# A nanobody against a Streptomyces RidA family protein

The target was a RidA family protein from an unclassified Streptomyces. Its binding site was a largely helical surface, bordered by loops and charged side chains.

Target sequence: MSDRITRINPRGLHETPGYHHITVVEAGRTAYLAGQCPLDEAGTVVGRGDHAAQAARVAANSLIALAAVGARPEDVVRSVIYVVSERTPVLSAVWKAFNASPLGPAFSTASTLLGVAQLGFTGQLVELDLTVALPA

Starting nanobody: QVQLQESGGGLVQAGGSLRLSCVASGRSISTDFTVWFRQAPGKERKFVAAIYLDITSYAESVKGRFTISRDNAKNTVHLQMNSLKPEDTAVYYCHSMPNGKSVHYWGKGTQVTVSS

The two are predicted to dock like this:
């Protein structure tokens, strides 16, 4: 797996809080995960009003999806984090929560963190979009 | 240093029950993402069940029959397997992923054989 993935922070770009500016992936199987939402198995949003609780559930759901395809967090090659908030401290807290979870290695890759007005489920505050380079 | 040891496997009749245990030593796994996988001969390893904090998840093929749980006092994750079927025959592996690290821990596996 590590032979397929190269992560690069070139000189001349800013120091990052853990992600890499560039992730290069050699040919192989790729999994595109659907945006992971803070839903329980019944499809109910958990942790309403609570970004940290929703981040924890999204991390759990993402870990389950990765395990289902035999992938690890370090096999993630692209992440996009959506947070319902206009306040950068809230975005930063979600970033930190993800990095401090067992999903944390997924965020060393090329990563984007966005504040958004709404997400698709009523009461949803966090969503995570992952692209995965599957092991050979 | 850090070790996971599975136990509780064996030979059982279809319809029977087994309880697998994964005992961790060297560190606490109470906040880990812990997964039971299984691998039948000549097949890829497959997800069975996972536990993270109070969240549990199950493969569709075992839902309603298997229950994953954690005993933090004993640093142990269990898999209760009821209504066993011959299709459940496999080596069962315990896998634990700590917070924030690329280090993964695996047990050596325990054989489960379900006779028809």
């Amino acid at each position: 797996m590590s032979d397929r993935i190269t992560r690069i922070n070139p000189r001349g770009l800013h120091e990052t809080p853990g992600y890499h500016h560039i992730t290069v992936v050699e040919a192989g199987r790729t999994a595109y995960l659907a945006g992971q939402c803070p839903l329980d198995e019944a499809g109910t949003v958990v942790g309403r009003g609570d970004h940290a609780a929703q981040a924890a559930r999204v991390a759990a759901n993402s870990l389950i999806a990765l395990a289902a395809v035999g992938a690890r967090p370090e096999d993630v090659v692209r992440s996009v984090i959506y947070v319902v908030s206009e306040r950068t401290p809230v975005l930063s807290a979600v970033w930190k929560a993800f990095n401090a979870s067992p999903l944390g290695p997924a965020f060393s890759t090329a990563s984007t963190l966005l504040g958004v007005a709404q997400l698709g489920f009523t009461g949803q505050l966090v969503e995570l979009d992952l692209t995965v380079a599957l092991p050979a | 240093q850090v070790q996971l040891q599975e136990s509780g496997g064996g030979l059982v009749q279809a319809g029977g029950s087994l309880r697998l245990s994964c005992v961790a030593s060297g560190r606490s796994i109470s906040t880990d993402f812990t997964v039971w996988f299984r691998q039948a001969p000549g097949k890829e390893r497959k997800f069975v069940a996972a536990i993270y904090l109070d969240i549990t998840s199950y493969a569709e093929s075992v839902k309603g029959r298997f229950t994953i749980s954690r005993d933090n006092a004993k640093n142990t994750v269990h898999l209760q397997m009821n209504s066993l079927k011959p299709e459940d025959t496999a080596v069962y592996y315990c896998h634990s992923m700590p917070n924030g690290k690329s280090v993964h821990y695996w047990g050596k596996g325990t054989q489960v054989t379900v006779s028809s």

Residues are numbered sequentially along each chain, not by an antibody scheme. All structures and outcomes here were computed, and no binding was measured. Each variant carried one mutation and was compared with the template, the best design up to that point.

## Tryptophan in place of Tyr52

Tyr52, in the nanobody's CDR2, lay against the target's Ala60 and Pro102. With tryptophan there, predicted affinity rose, and the variant became the template. The indole kept both partners and also reached target Ala56, Ala59 and Ser101. Alanines leave a helix face open, so the broader ring probably covered nonpolar surface that tyrosine had missed.

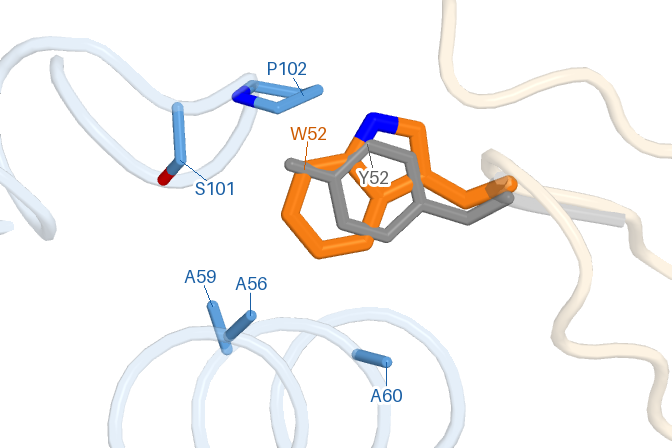
Tryptophan (orange) in place of Tyr52 (gray), with target Ala56, Ala59, Ala60, Ser101 and Pro102 (blue). These views use one predicted model apiece and draw its polar contacts as dashes; a bond that most other predictions lack is treated as absent in the text.

## Tyrosine in place of Asn99

The binder's Asn99, in CDR3, rested on the target loop formed by Ala100, Ser101 and Pro102. Tyrosine was predicted to bind far worse. It still met the first two residues but lost the proline, suggesting that a long ring could not nestle against this loop as the compact amide had.

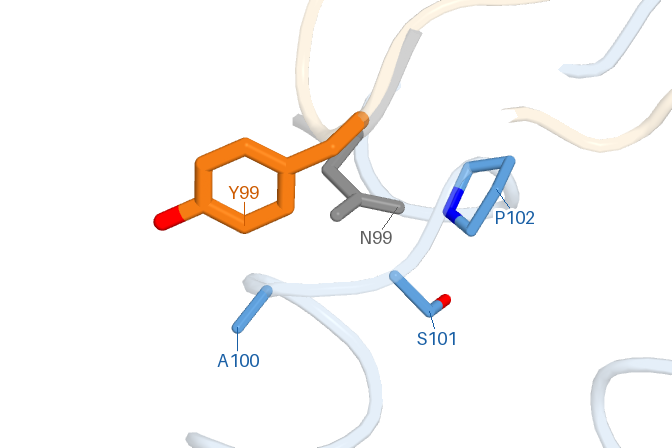
Tyrosine in place of binder Asn99, with target Ala100, Ser101 and Pro102.

## Phenylalanine in place of Met97

Met97 of CDR3 contacted the target's Pro73. Predicted affinity fell steeply with phenylalanine. The ring added a contact with target Arg72, but the binder's His104 no longer packed against target Glu74. A rigid side chain may have crowded a space to which flexible methionine could adapt.

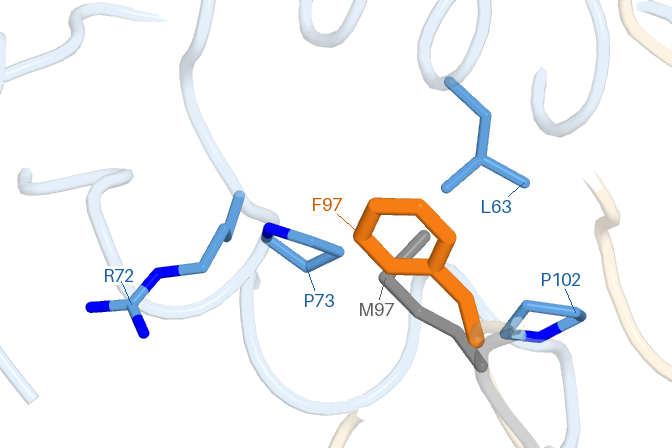
Phenylalanine in place of Met97, with target Leu63, Arg72, Pro73 and Pro102.

## Tyrosine in place of Phe33

Phe33 of CDR1 sat on a hydrophobic patch made by target Leu63, Ile64 and Pro102. The predicted effect of tyrosine was strongly negative. Contact with Ile64 disappeared, perhaps because the ring shifted to accommodate a hydroxyl, which is costly to bury without a hydrogen-bond partner.

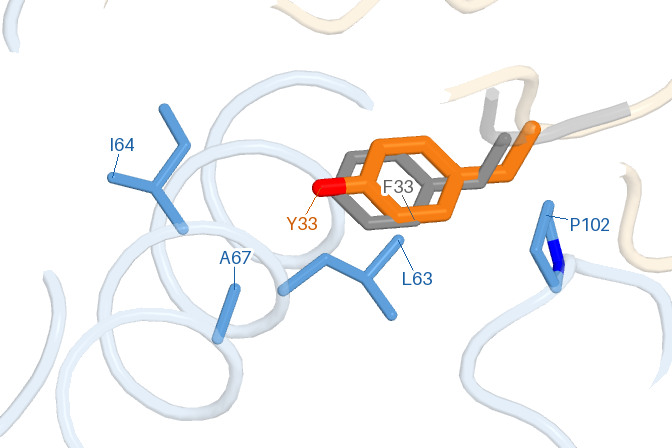
Tyrosine in place of Phe33, with target Leu63, Ile64, Ala67 and Pro102.

## Isoleucine in place of Ser102

The binder's Ser102, in CDR3, only grazed target Glu74 and Pro105. Isoleucine left predicted affinity essentially unchanged and was not adopted. It packed against both residues, so fuller contact alone was apparently not enough here.

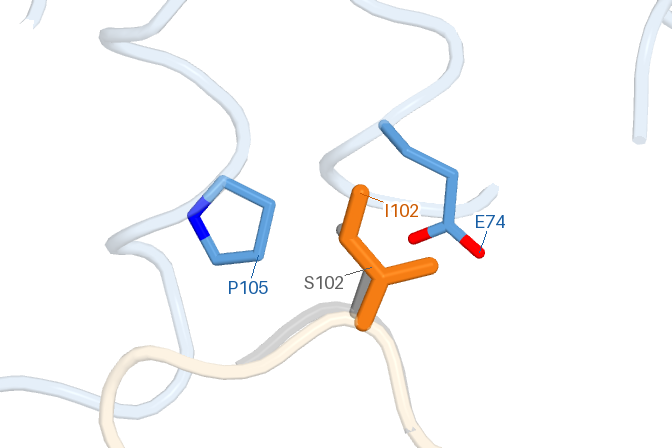
Isoleucine in place of Ser102, with target Glu74 and Pro105.

## Threonine in place of Ser57

Ser57 of CDR2 lay against the target's Ile64. Threonine was predicted to diminish binding. It retained that contact and even formed a hydrogen bond to target Glu41. The extra methyl may have been awkward in a tight space, while an exposed hydrogen bond often gains little over bonding to water.

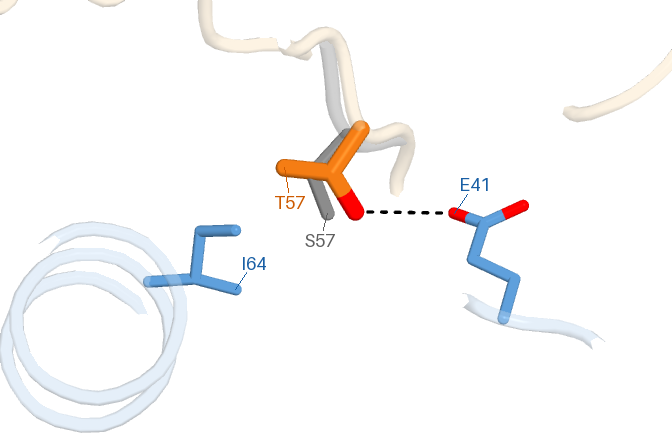
Threonine in place of Ser57, with target Glu41 and Ile64.

## Valine in place of Gly100

Gly100 of CDR3 formed a backbone-to-backbone hydrogen bond with target Ser101. With valine, predicted affinity dropped sharply. That bond was lost and valine scarcely reached Ser101, although the binder's Asn99 gained a hydrogen bond to the backbone of target Ala100. Glycine permits close approaches and backbone angles that branched residues resist, and the loop may have relied on this.

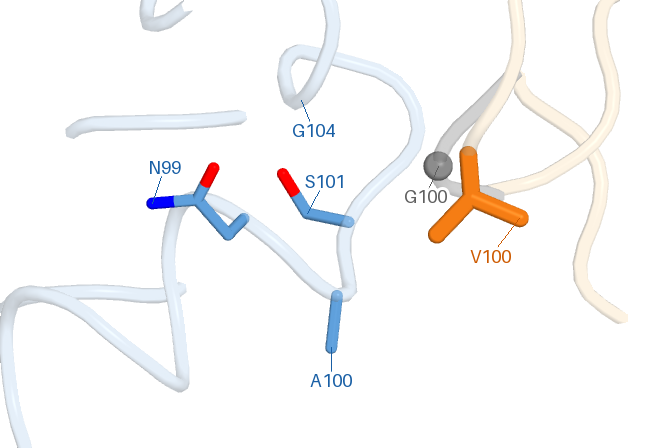
Valine in place of Gly100, with target Asn99, Ala100, Ser101 and Gly104.

## Proline in place of Ser102

The template still had serine at 102, in marginal contact with target Glu74 and Pro105. Proline was predicted to boost binding and was carried forward alongside Trp52. It packed against both residues, and the binder's framework Phe37 picked up a contact with target Ala67. Isoleucine had reached the same two partners without benefit, so the gain plausibly came from proline holding CDR3 in a suitable shape.

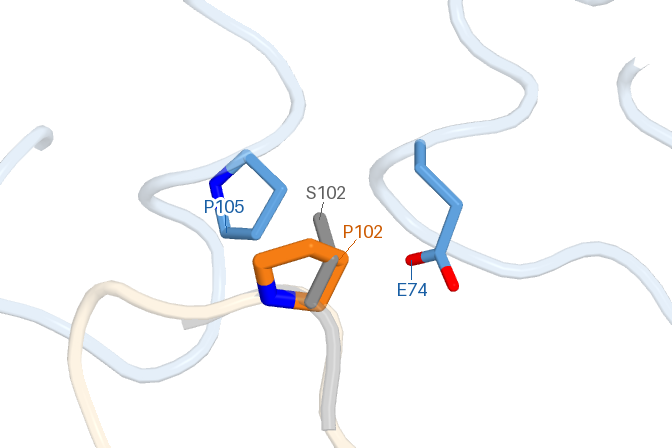
Proline in place of binder Ser102, with target Glu74 and Pro105.

## Glutamine in place of Met97

The binder's Met97 still leaned on target Pro73. The predicted effect of glutamine was neutral, and methionine stayed. Glutamine preserved the contact and added a hydrogen bond to the backbone of target Pro102. Its slim, flexible shape probably fitted where phenylalanine had not, with the new bond perhaps only repaying the cost of taking an amide out of water.

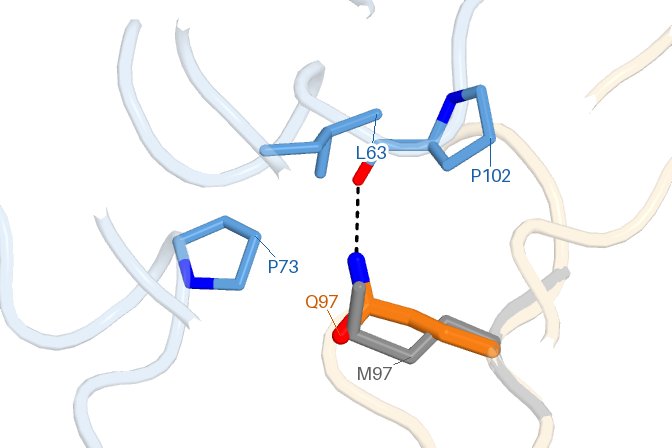
Glutamine in place of Met97, with target Leu63, Pro73 and Pro102.

## Glutamate in place of Lys101

Lys101 of CDR3 just brushed the target's Pro105. Glutamate was predicted to bind about as well, leaving the template unchanged. Its contact was equally faint, which suggested that the sign of the charge mattered little here.

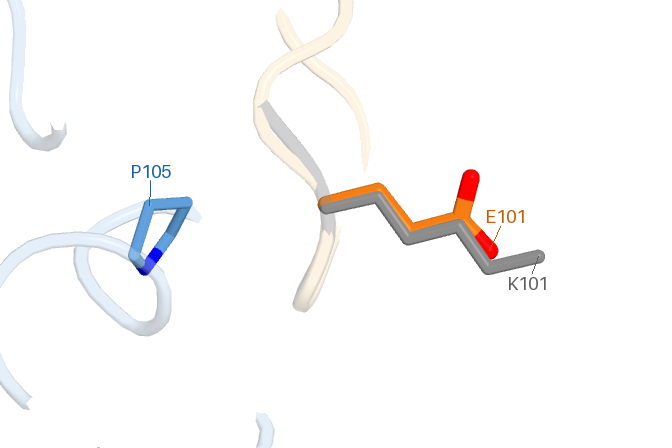
Glutamate in place of Lys101, with target Pro105.

## Phenylalanine in place of Ala50

Ala50 of CDR2 made only slight contact with target Ile64. Phenylalanine was predicted to diminish binding greatly. The ring packed on target Ala60 and Ile64, while the binder's Ile55 reached target Ala56 and the backbone of its Tyr58 hydrogen-bonded to target Glu41. Binder Ser57, however, lost Ile64. The added bulk seems to have forced CDR2 into a less favorable seating despite the new contacts.

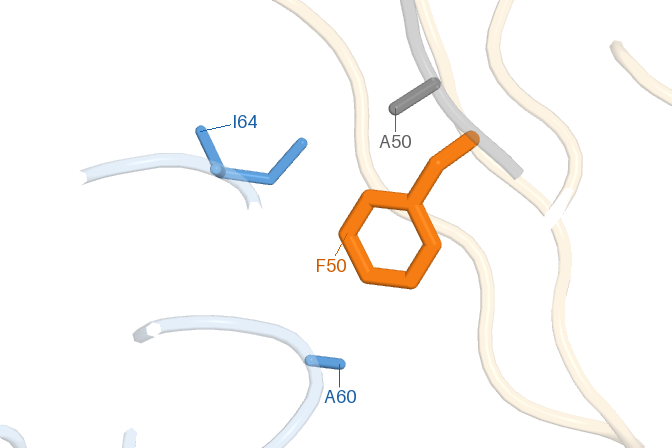
Phenylalanine in place of Ala50, with target Ala60 and Ile64.

## Aspartate in place of Lys101

The binder's Lys101 remained at the fringe of target Pro105. The predicted effect of aspartate was heavily negative. It too hardly met Pro105, but binder His104 lost its packing against target Glu74. Since glutamate had been tolerated, charge alone was an unlikely cause; a carboxylate held close to the backbone may have distorted CDR3.

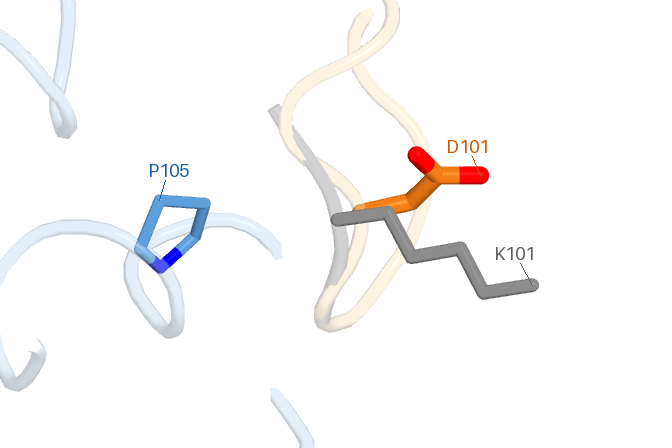
Aspartate in place of Lys101, with target Pro105.

## Threonine in place of Pro98

Pro98 of CDR3 had only a glancing contact with the target's Pro102. Threonine caused a large fall in predicted affinity. Its own contact was just as slight, but the neighboring binder Asn99 came away from target Ala100. The proline had probably served to position the loop.

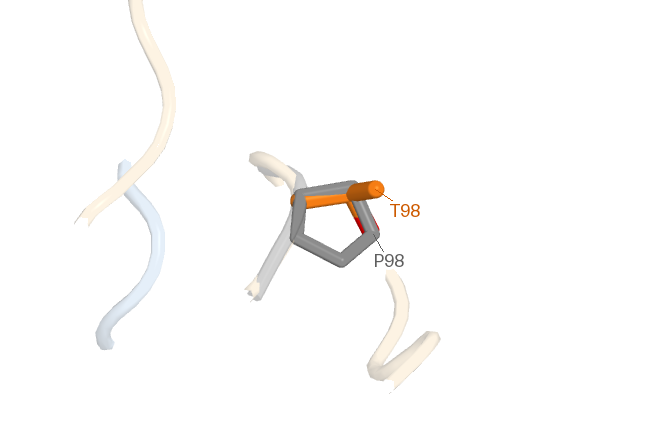
Threonine in place of Pro98, with no target residue near enough to be drawn.

## Arginine in place of Lys101

Lys101 of the binder offered only its light touch on target Pro105. Predicted affinity held steady with arginine, and lysine was retained. The guanidinium found no new partner, consistent with a side chain facing mostly solvent.

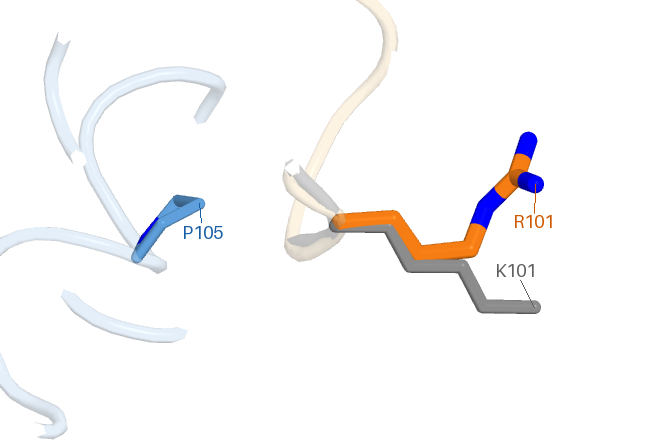
Arginine in place of Lys101, with target Pro105.

## Isoleucine in place of Gly100

The backbone of binder Gly100 was hydrogen-bonded to that of target Ser101. The isoleucine variant was predicted to bind much worse. Yet it kept this bond and packed on target Ala100, whose backbone also gained a hydrogen bond from binder Asn99. Loss of the Ser101 bond therefore could not explain both mutations at this position; strain from a branched side chain was a likelier shared cause.

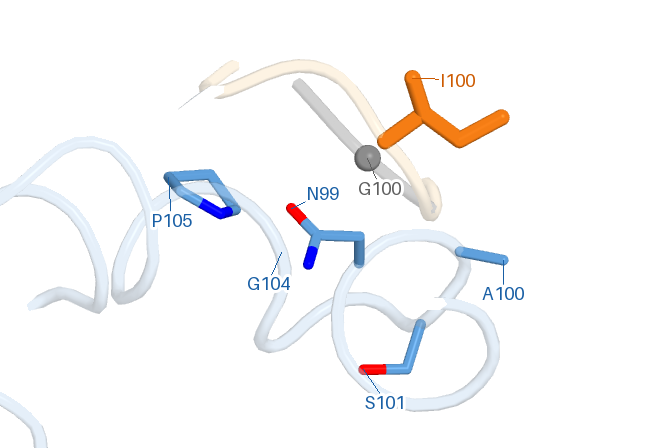
Isoleucine in place of Gly100, with target Asn99, Ala100, Ser101, Gly104 and Pro105.

## Aspartate in place of Ile55

Ile55 of CDR2 packed against target Arg57 and Ala60. Aspartate lowered predicted affinity substantially. It formed a salt bridge with Arg57 but gave up Ala60. An exposed ion pair was probably poor compensation for nonpolar cover over the helix.

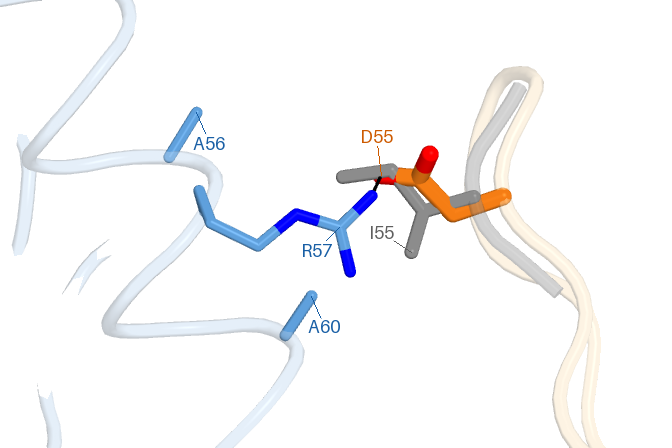
Aspartate in place of Ile55, with target Ala56, Arg57 and Ala60.

## Isoleucine in place of Lys101

The binder's Lys101 lay just within reach of target Pro105. Isoleucine made no appreciable difference to predicted binding and was not kept. It came into no fuller contact, so a hydrophobic side chain apparently had little to bury here.

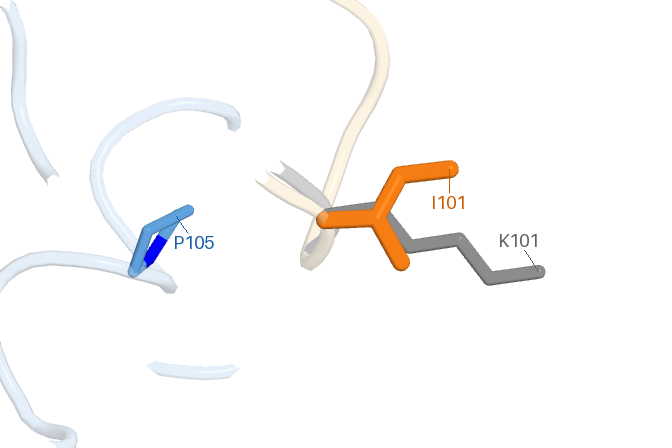
Isoleucine in place of Lys101, with target Pro105.

## Glycine in place of Ser57

The binder's Ser57 still rested on target Ile64. With glycine the predicted effect was positive, and this variant became the template. Glycine only skimmed Ile64, while contact with target Ala67 was gained by binder Phe33 and lost by Phe37. Given the penalty for threonine, removing the side chain may have let the nanobody settle more comfortably against the helix.

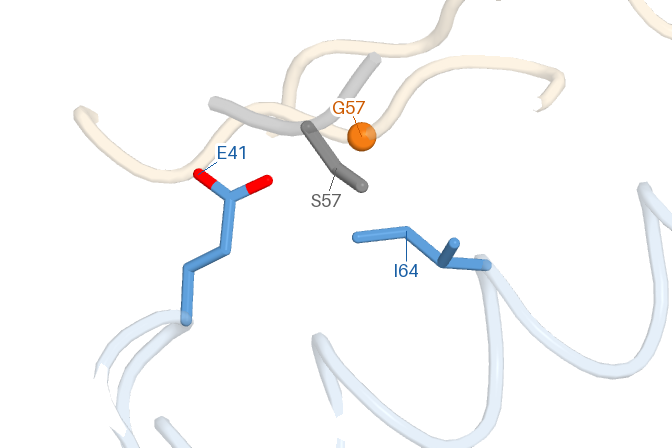
Glycine in place of Ser57, with target Glu41 and Ile64.

## The resulting design

The best design combined tryptophan in place of Tyr52, glycine in place of Ser57 and proline in place of Ser102. It was predicted to bind far better than the starting nanobody, and its interface was modelled with confidence.

Final nanobody: QVQLQESGGGLVQAGGSLRLSCVASGRSISTDFTVWFRQAPGKERKFVAAIWLDITGYAESVKGRFTISRDNAKNTVHLQMNSLKPEDTAVYYCHSMPNGKPVHYWGKGTQVTVSS

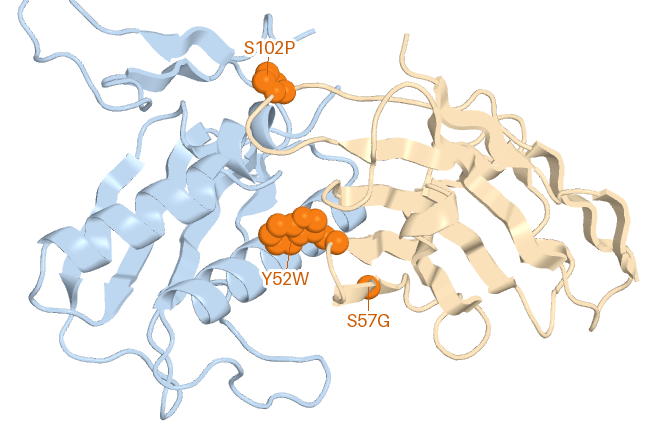
The whole final complex, with the target in pale blue, the binder in pale orange and the mutated side chains as orange spheres.

## What this target wants from a binder

The predictions favored nonpolar cover over the target helix spanning Ala56 to Ala68. On the binder, this meant a broad tryptophan at 52, phenylalanine without a hydroxyl at 33 and hydrophobic isoleucine at 55, with small residues at 50 and 57. Framework Phe47, on target Ala67 and Ala68, and Lys63, paired with target Glu41, also contributed contacts but were never varied.

In the binder's CDR3, the predictions favored prolines at 98 and 102, compact asparagine at 99 and glycine at 100, bonded to the backbone of target Ser101. Position 97 suited flexible methionine or glutamine against target Pro73, and 101 accepted every residue tried except aspartate. Binder His104, also unvaried, met target Arg72 and hydrogen-bonded to Glu74.

The predictions argued against aromatic rings at binder positions 50, 97 and 99, branched side chains at 57 and 100, and trading nonpolar packing at 55 for a salt bridge. Throughout, an added contact appeared to count for less than how well the loops fitted the surface.